# Nanobody variants against a PucR family transcriptional regulator

The target is a PucR family transcriptional regulator from Actinomycetes, possibly a single domain of it.

Target sequence: MSPSKDLLRTAEVFLDAGGVASIAAAHLHVHRTTLYYRLSRITETTGLDLQDGLDRLTLHLAIKAAKVCGYL

Starting nanobody, numbered sequentially rather than by an antibody scheme: QVQLVESGGGLAKPGGSLRLSCVATGTSVRLGIVGWYRQAPGKDRELVAEINILGSTNYADSVKGRFTISRDDAKNAVYLQMSDLKSEDTAVYYCNIEVPPSGPDSSGHESYWGQGTRVTVSS

Folding the sequences together gives this model.
Amino acid sequence: MSPSKDLLRTAEVFLDAGGVASIAAAHLHVHRTTLYYRLSRITETTGLDLQDGLDRLTLHLAIKAAKVCGYL
Amino acid sequence: QVQLVESGGGLAKPGGSLRLSCVATGTSVRLGIVGWYRQAPGKDRELVAEINILGSTNYADSVKGRFTISRDDAKNAVYLQMSDLKSEDTAVYYCNIEVPPSGPDSSGHESYWGQGTRVTVSS
């Protein structure tokens, strides 16, 4: 899987889990350090703060909308 | 060659305050999960506080409301502000960083420890 697909899947799983890192890491079969590293990459790429509820909503909605529209 | 150096320990009275520092070299505190652990005589080492890569914090129940972890990315340091100290806080305090491994292995991690700084709280 390409690096950008790994990051988007990681973001979606994390956001679907309500921002609960332990649940997301388990679903992705990665250590929590890897999860947080990937999330930090998402933060750098998007400029969004994944500790902020509105930024979480923005990214979550964007991912879901992109999938519905066939961009993902 | 990752190195963590703790400082700021010492003797305090009950109700007092201390500030512990952990300065890292050979790695970046921004790219790892950094935690403070403590070990009292005859007990296992326990997590006291941690700060993850996103800046979120987690605390042991026994220190919530009294201890605060913070990170200074520019100084490559992590701090533990200890307030309202109690005799049960007496321990050697250790700094730890967990970083993702280099390369493609996404299930592993690397962990590094400092040598510790002693905190003694006594009347």

Every structure and outcome here reflects a model's prediction of the interface, and none comes from an experiment.

## I33L/E50K/S56F

The starting binder, our first template, has no reliable pose, so its I33 (CDR1), E50 and S56 (CDR2) have no known partners. Given I33L/E50K/S56F, the model expects diminished binding. The variant's placement is just as uncertain, leaving no contacts to explain why.

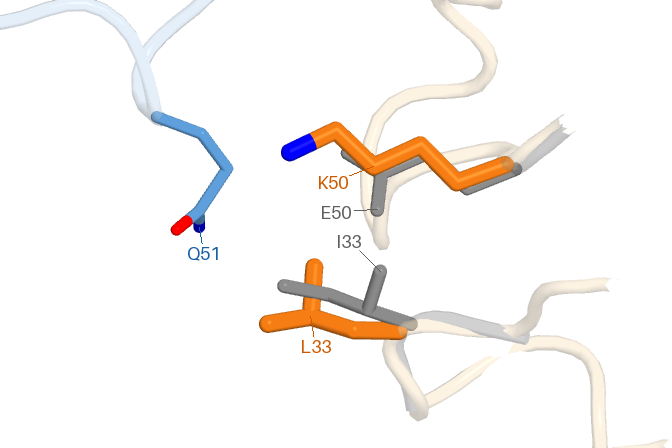
I33L/E50K near target Q51, with the old binder laid onto the new pose; old side chains are gray, new ones orange and target residues blue. The close-ups each come from a single predicted structure, whose polar contacts are dashed; the text counts only contacts that most of the models share.

## I53L/L54I/S56R

These swaps reshape two greasy CDR2 side chains and add a positive charge, all at positions without established contacts. Their predicted effect on binding is unfavorable. No dependable pose emerges, so the cause is unclear.

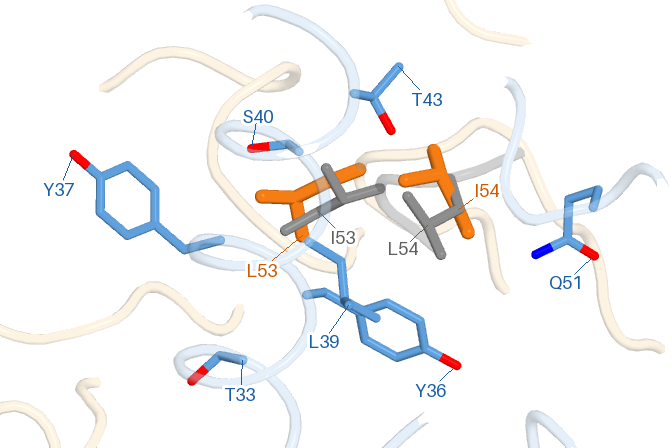
L54I/I53L, with target Y36, Y37, L39 and S40.

## R30L/I53L/E98K

This variant removes a CDR1 charge, alters CDR2 and reverses a CDR3 charge, again with no contacts to go on. It is a predicted loss for binding, and the binder still has no clear footing.

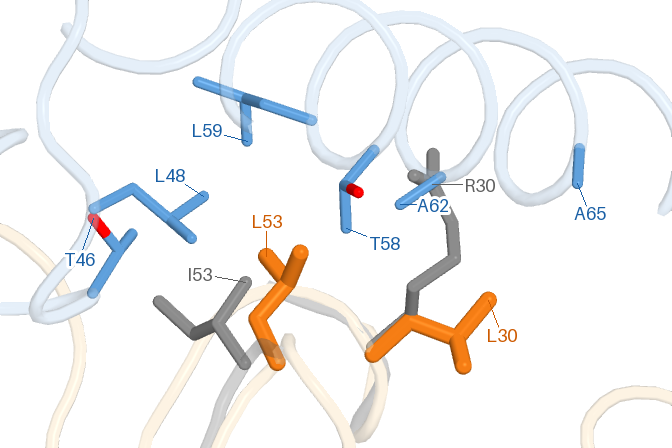
I53L/R30L near target L48, L59 and A62, with the old binder laid onto the new pose.

## I33D/E50Q/L54Y

Still working without a pose, these swaps add an acid in CDR1, and neutralize an acid and add a ring in CDR2. The model expects weaker binding. The geometry remains too uncertain to suggest a reason.

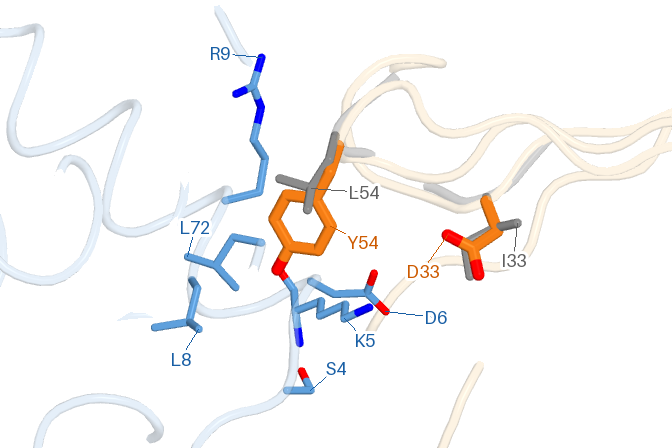
L54Y/I33D near target K5, L8 and R9, with the old binder laid onto the new pose.

## L31Y/S106K/S107M

Binder L31 in CDR1 and two CDR3 serines, none with known partners, receive larger side chains. The predicted effect is favorable, and this variant becomes the template.

A credible pose now appears. Binder Y31 rests against target Y37, while binder M107 lies against target H29 and V30. Binder K106 also touches target V30 and forms a backbone-to-backbone hydrogen bond with target H31. Anchoring two loops at once may settle the binder, though no single swap can be credited.

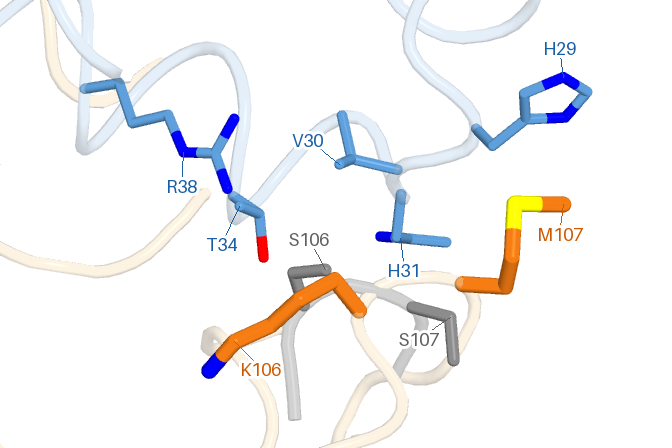
S106K/S107M, with target H29, V30 and H31.

## E50F/I53Y/S56Q

In the template, binder E50 forms a salt bridge with target R32, binder I53 contacts target Y36 and Y37, and binder S56 hydrogen-bonds to target Q51. The three swaps are a large predicted loss, and the pose becomes unreliable. Phenylalanine cannot replace the charge pairing, and the added bulk may crowd CDR2.

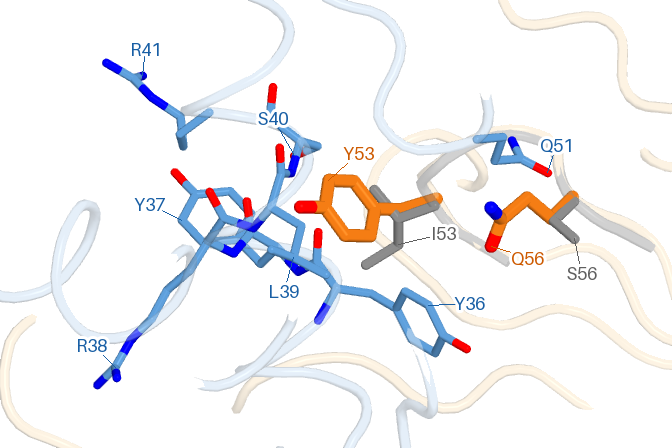
I53Y/S56Q near target Y36, Y37 and Q51, with the variant laid onto the earlier design's pose.

## P100S

Binder P100, in CDR3, sits against target T33 and Y37. Given serine here, the model expects diminished binding and can no longer place the binder with confidence. Proline probably supplies both a nonpolar surface and a stiff loop backbone, which serine lacks.

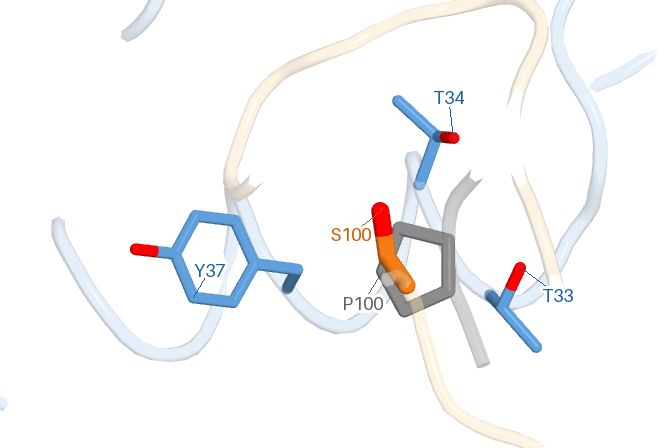
P100S, with target T33, T34 and Y37.

## E98D/K106S/H109Q

Binder E98 makes a second salt bridge to target R32, while binder K106 and H109 hold the target's V30–H31 stretch. The predicted effect of these swaps is unfavorable, and the pose dissolves. The shorter aspartate may struggle to reach the arginine, and glutamine may fit target H31 less well than a ring does.

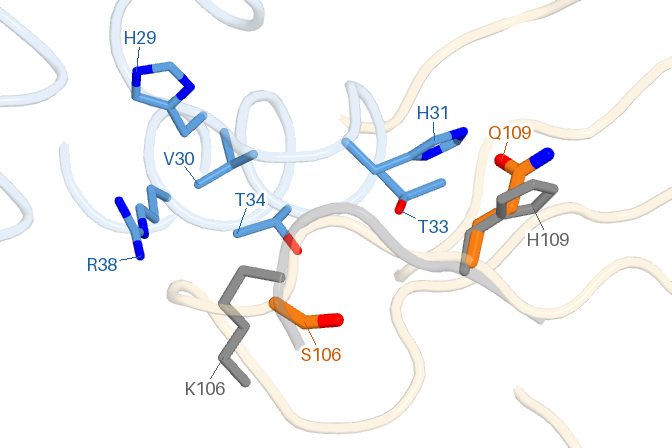
K106S/H109Q near target V30, H31 and T33, with the variant laid onto the earlier design's pose.

## I53G/L54I/N58D

Binder I53 leans on target Y36 and Y37, and binder L54 on target Y36, L39 and S40. Binder N58 has no lasting partner. This variant is a large predicted gain and becomes the template.

Binder I54 now nestles among target F14, Y36, L39 and L50, with a backbone hydrogen bond to target Q51. Binder G53 only grazes the surface, D58 stays unengaged, and Y31 extends its contacts to target R41 and E44. Removing the side chain at 53 may let its neighbors seat more deeply, although the swaps are not separated.

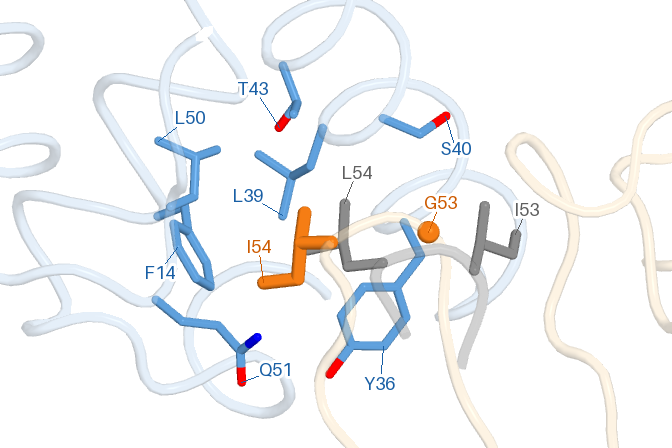
L54I/I53G, with target F14, Y36, L39 and L50.

## G53N/G55L/S56Y

Binder G53 brushes target Y36 and S40, while the G55 backbone and S56 hydrogen-bond to target Q51. Given these swaps, the model expects essentially unaltered binding, so the template stays.

Binder N53 meets target Y36 and Y37. Binder Y56 lies against target L50 and Q51 and hydrogen-bonds to the L50 backbone. However, binder Y31 lets go of target R41 and E44, so gains and losses plausibly cancel.

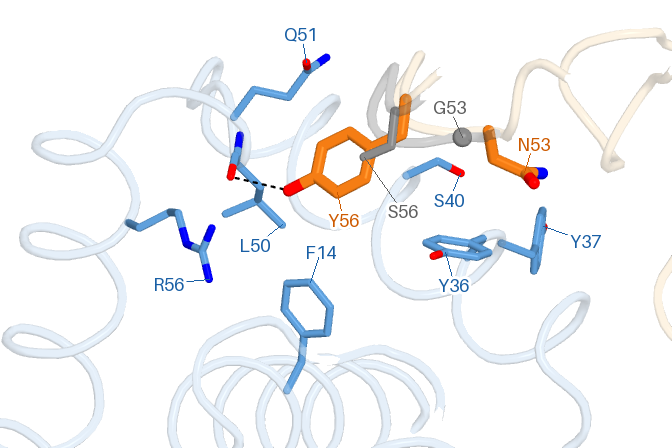
S56Y/G53N, with target Y36, Y37, L50 and Q51.

## N52Q

Binder N52 both touches and hydrogen-bonds to target Y36. The predicted effect of lengthening it is about null, and the swap is not kept. Glutamine retains the contact but drops the hydrogen bond, suggesting that this bond contributes little.

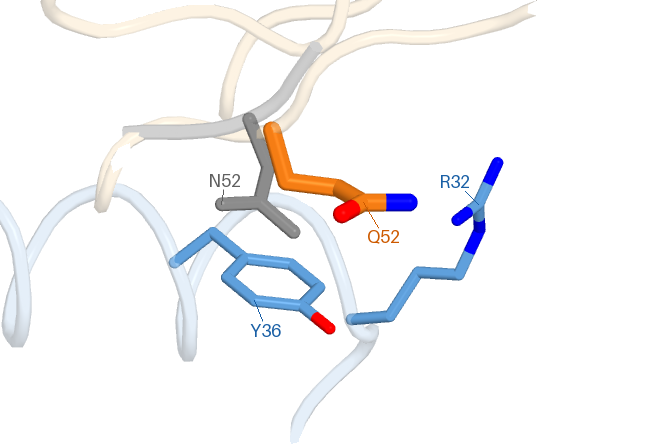
N52Q, with target R32 and Y36.

## G53N/I54Y/V99I

Binder I54 fills the target's hydrophobic patch, whereas G53 and V99 make only glancing contact. These three enlargements are a large predicted loss.

Binder Y54 keeps target Y36 and L39 but misses F14 and L50, and binder Y31 again loses target R41 and E44. Since N53 also appeared in a neutral variant, a poorly fitting tyrosine is a reasonable suspect.

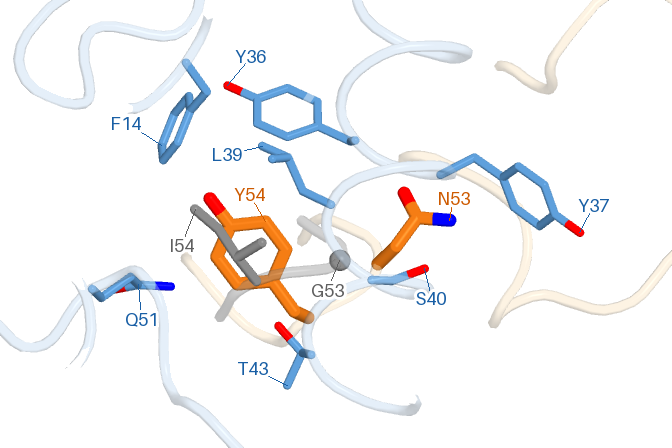
I54Y/G53N, with target F14, Y36, L39 and Q51.

## R30T/G53S/K106G

Binder R30 forms a salt bridge with target E44, G53 skims target Y36 and S40, and K106 lies against target V30. Given these swaps, the model expects sharply diminished binding.

Binder T30 finds no steady partner, and G106 keeps only its backbone hydrogen bond. Binder S53 bonds to the backbone of target Y36, but that apparently cannot offset trimming both ends of the interface.

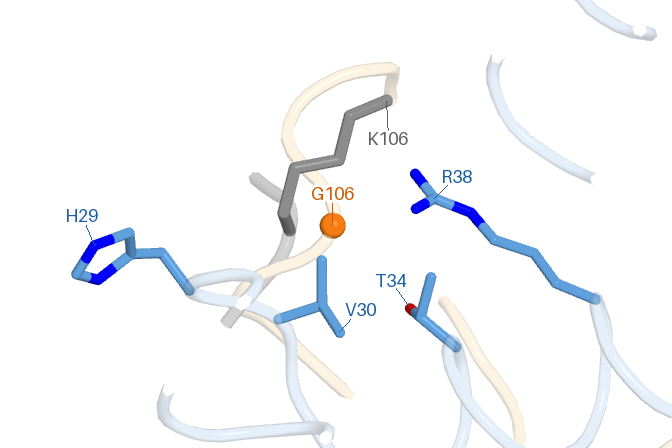
K106G, with target H29, V30, T34 and R38.

## R30E/Y31S/I54L

Binder R30 and Y31 both engage target E44, with Y31 also touching target Y37 and R41. Binder I54 occupies the hydrophobic patch. The predicted effect of this variant is strongly unfavorable.

Binder L54 preserves the patch contacts, which points toward CDR1. There, S31 reaches only target Y37, and E30 replaces an attraction to target E44 with a potentially repulsive charge.

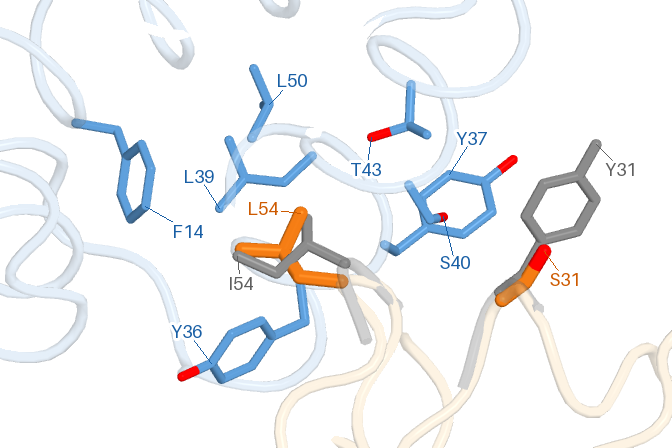
I54L/Y31S, with target F14, Y36, Y37 and L39.

## Y31I/I54L/M107G

Here the swaps replace binder Y31, which spans target Y37, R41 and E44, along with I54 in the patch and M107 against target H29 and V30. They are a predicted loss.

Binder I31 retains only target Y37, L54 misses target F14, and G107 merely brushes target H31. Less buried surface in all three loops is the likely cost.

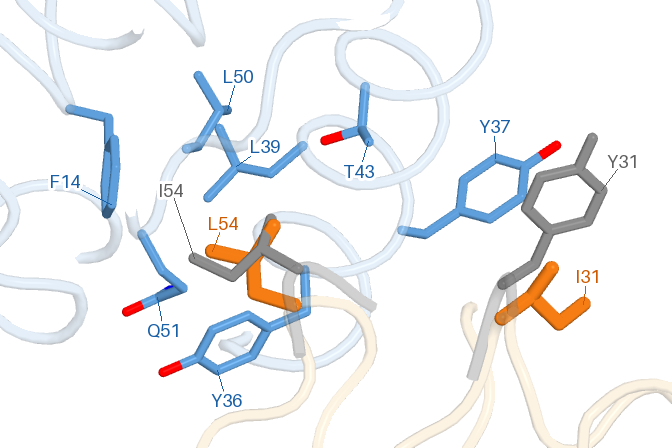
I54L/Y31I, with target F14, Y36, Y37 and L50.

## G55N

Binder G55 hydrogen-bonds through its backbone to target Q51. Given asparagine here, the model expects improved binding, and the variant becomes the template.

The contacts do not explain this. Binder N55 hardly touches target Q51, and binder N52 and S56 lose their hydrogen bonds to the target. Binder K106 no longer sits close to the like-charged target R38, but that also happened with the neutral N52Q.

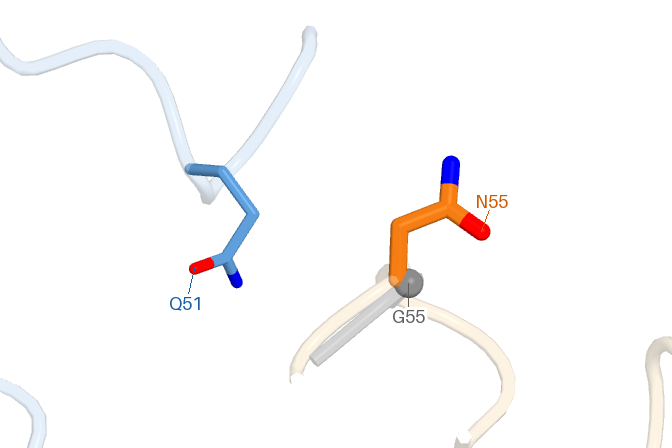
G55N, with target Q51.

## N52R

Binder N52 now simply rests on target Y36. The predicted effect of arginine here is strongly unfavorable.

Binder R52 hydrogen-bonds to target Y36 but brings a positive charge close to target R32, and binder I54 loses target Y36 and L39. Because glutamine was tolerated earlier, charge repulsion and arginine's greater length are the likely problems.

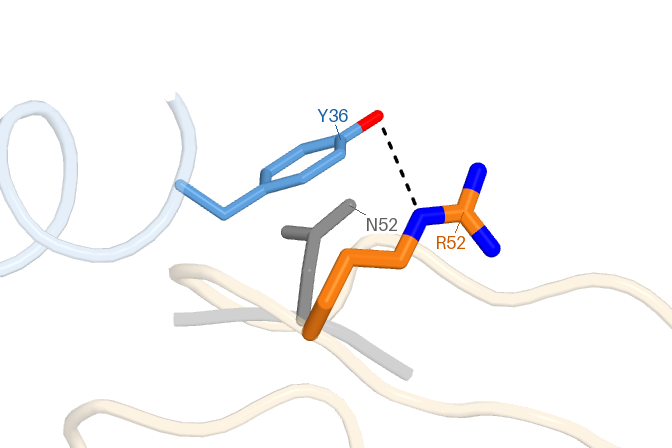
N52R, with target Y36.

## G53I/K106S/G108S

Binder G53 lightly touches target S40 and T43, K106 holds target V30 and H31, and G108 grazes target H31 and T33. This variant is a large predicted loss.

Binder S106 and S108 keep their predecessors' contacts. Binder I53 returns to target Y36 and Y37, while Y31 loses target R41 and E44. This supports the idea that bulk at 53 keeps CDR1 from seating fully.

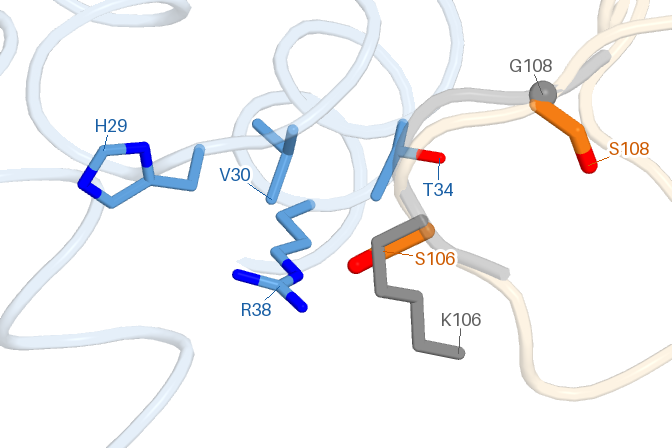
K106S/G108S, with target H29, V30, T34 and R38.

## I33V/I54V/K106L

Binder I33 touches target R32, T33 and Y36, I54 fills the patch, and K106 lies against target V30. Given these swaps, the model expects diminished binding.

Binder L106 maintains the lysine's contacts, but V33 keeps only target Y36, and V54 no longer reaches target F14. Each valine is one carbon shorter than isoleucine, which probably loosens the fit.

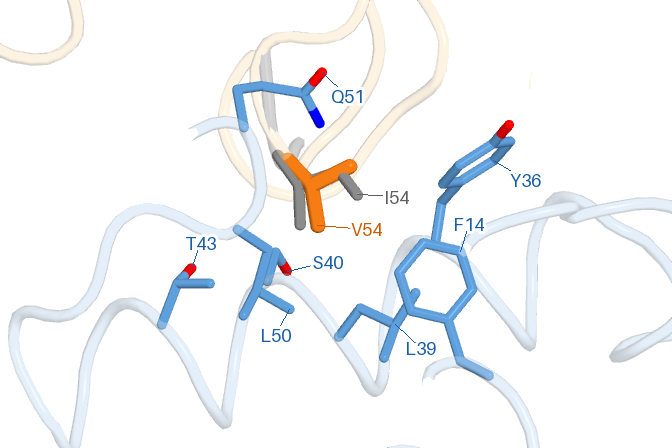
I54V, with target F14, Y36, L39 and L50.

## What this target wants from a binder

The best design carries L31Y/I53G/L54I/G55N/N58D/S106K/S107M. It has a confidently modelled interface and is predicted to bind far better than the starting nanobody.

Final sequence: QVQLVESGGGLAKPGGSLRLSCVATGTSVRYGIVGWYRQAPGKDRELVAEINGINSTDYADSVKGRFTISRDDAKNAVYLQMSDLKSEDTAVYYCNIEVPPSGPDKMGHESYWGQGTRVTVSS

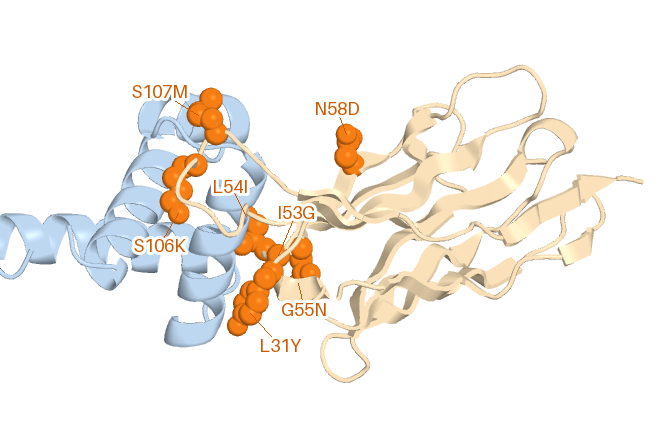
The final complex, with the target pale blue, the binder pale orange and side chains that differ from the start as orange spheres.

Many of these preferences are inferred from combined swaps. In CDR1, the predictions favor arginine at 30 near target T43 and E44, tyrosine at 31 spanning target Y37, R41 and E44, and isoleucine at 33 against target R32, T33 and Y36.

In CDR2, they favor a medium-sized aliphatic residue at 54, with isoleucine reaching target F14, Y36, L39 and L50. Beside it they prefer glycine at 53, a neutral amide at 52 and, for unclear reasons, asparagine at 55. Glutamates at binder positions 50 and 98 pair with target R32.

In CDR3, they favor proline at 100 against target T33, T34 and Y37. The target's H29–H31 loop is held by the backbone and side chain of binder 106, methionine at 107 and histidine at 109.

The predictions argue against positive charge near target R32, acid near target E44, bulk at binder 53, tyrosine or valine at 54, serine at 100, and trimming the side chains at 30, 31, 33 or 107.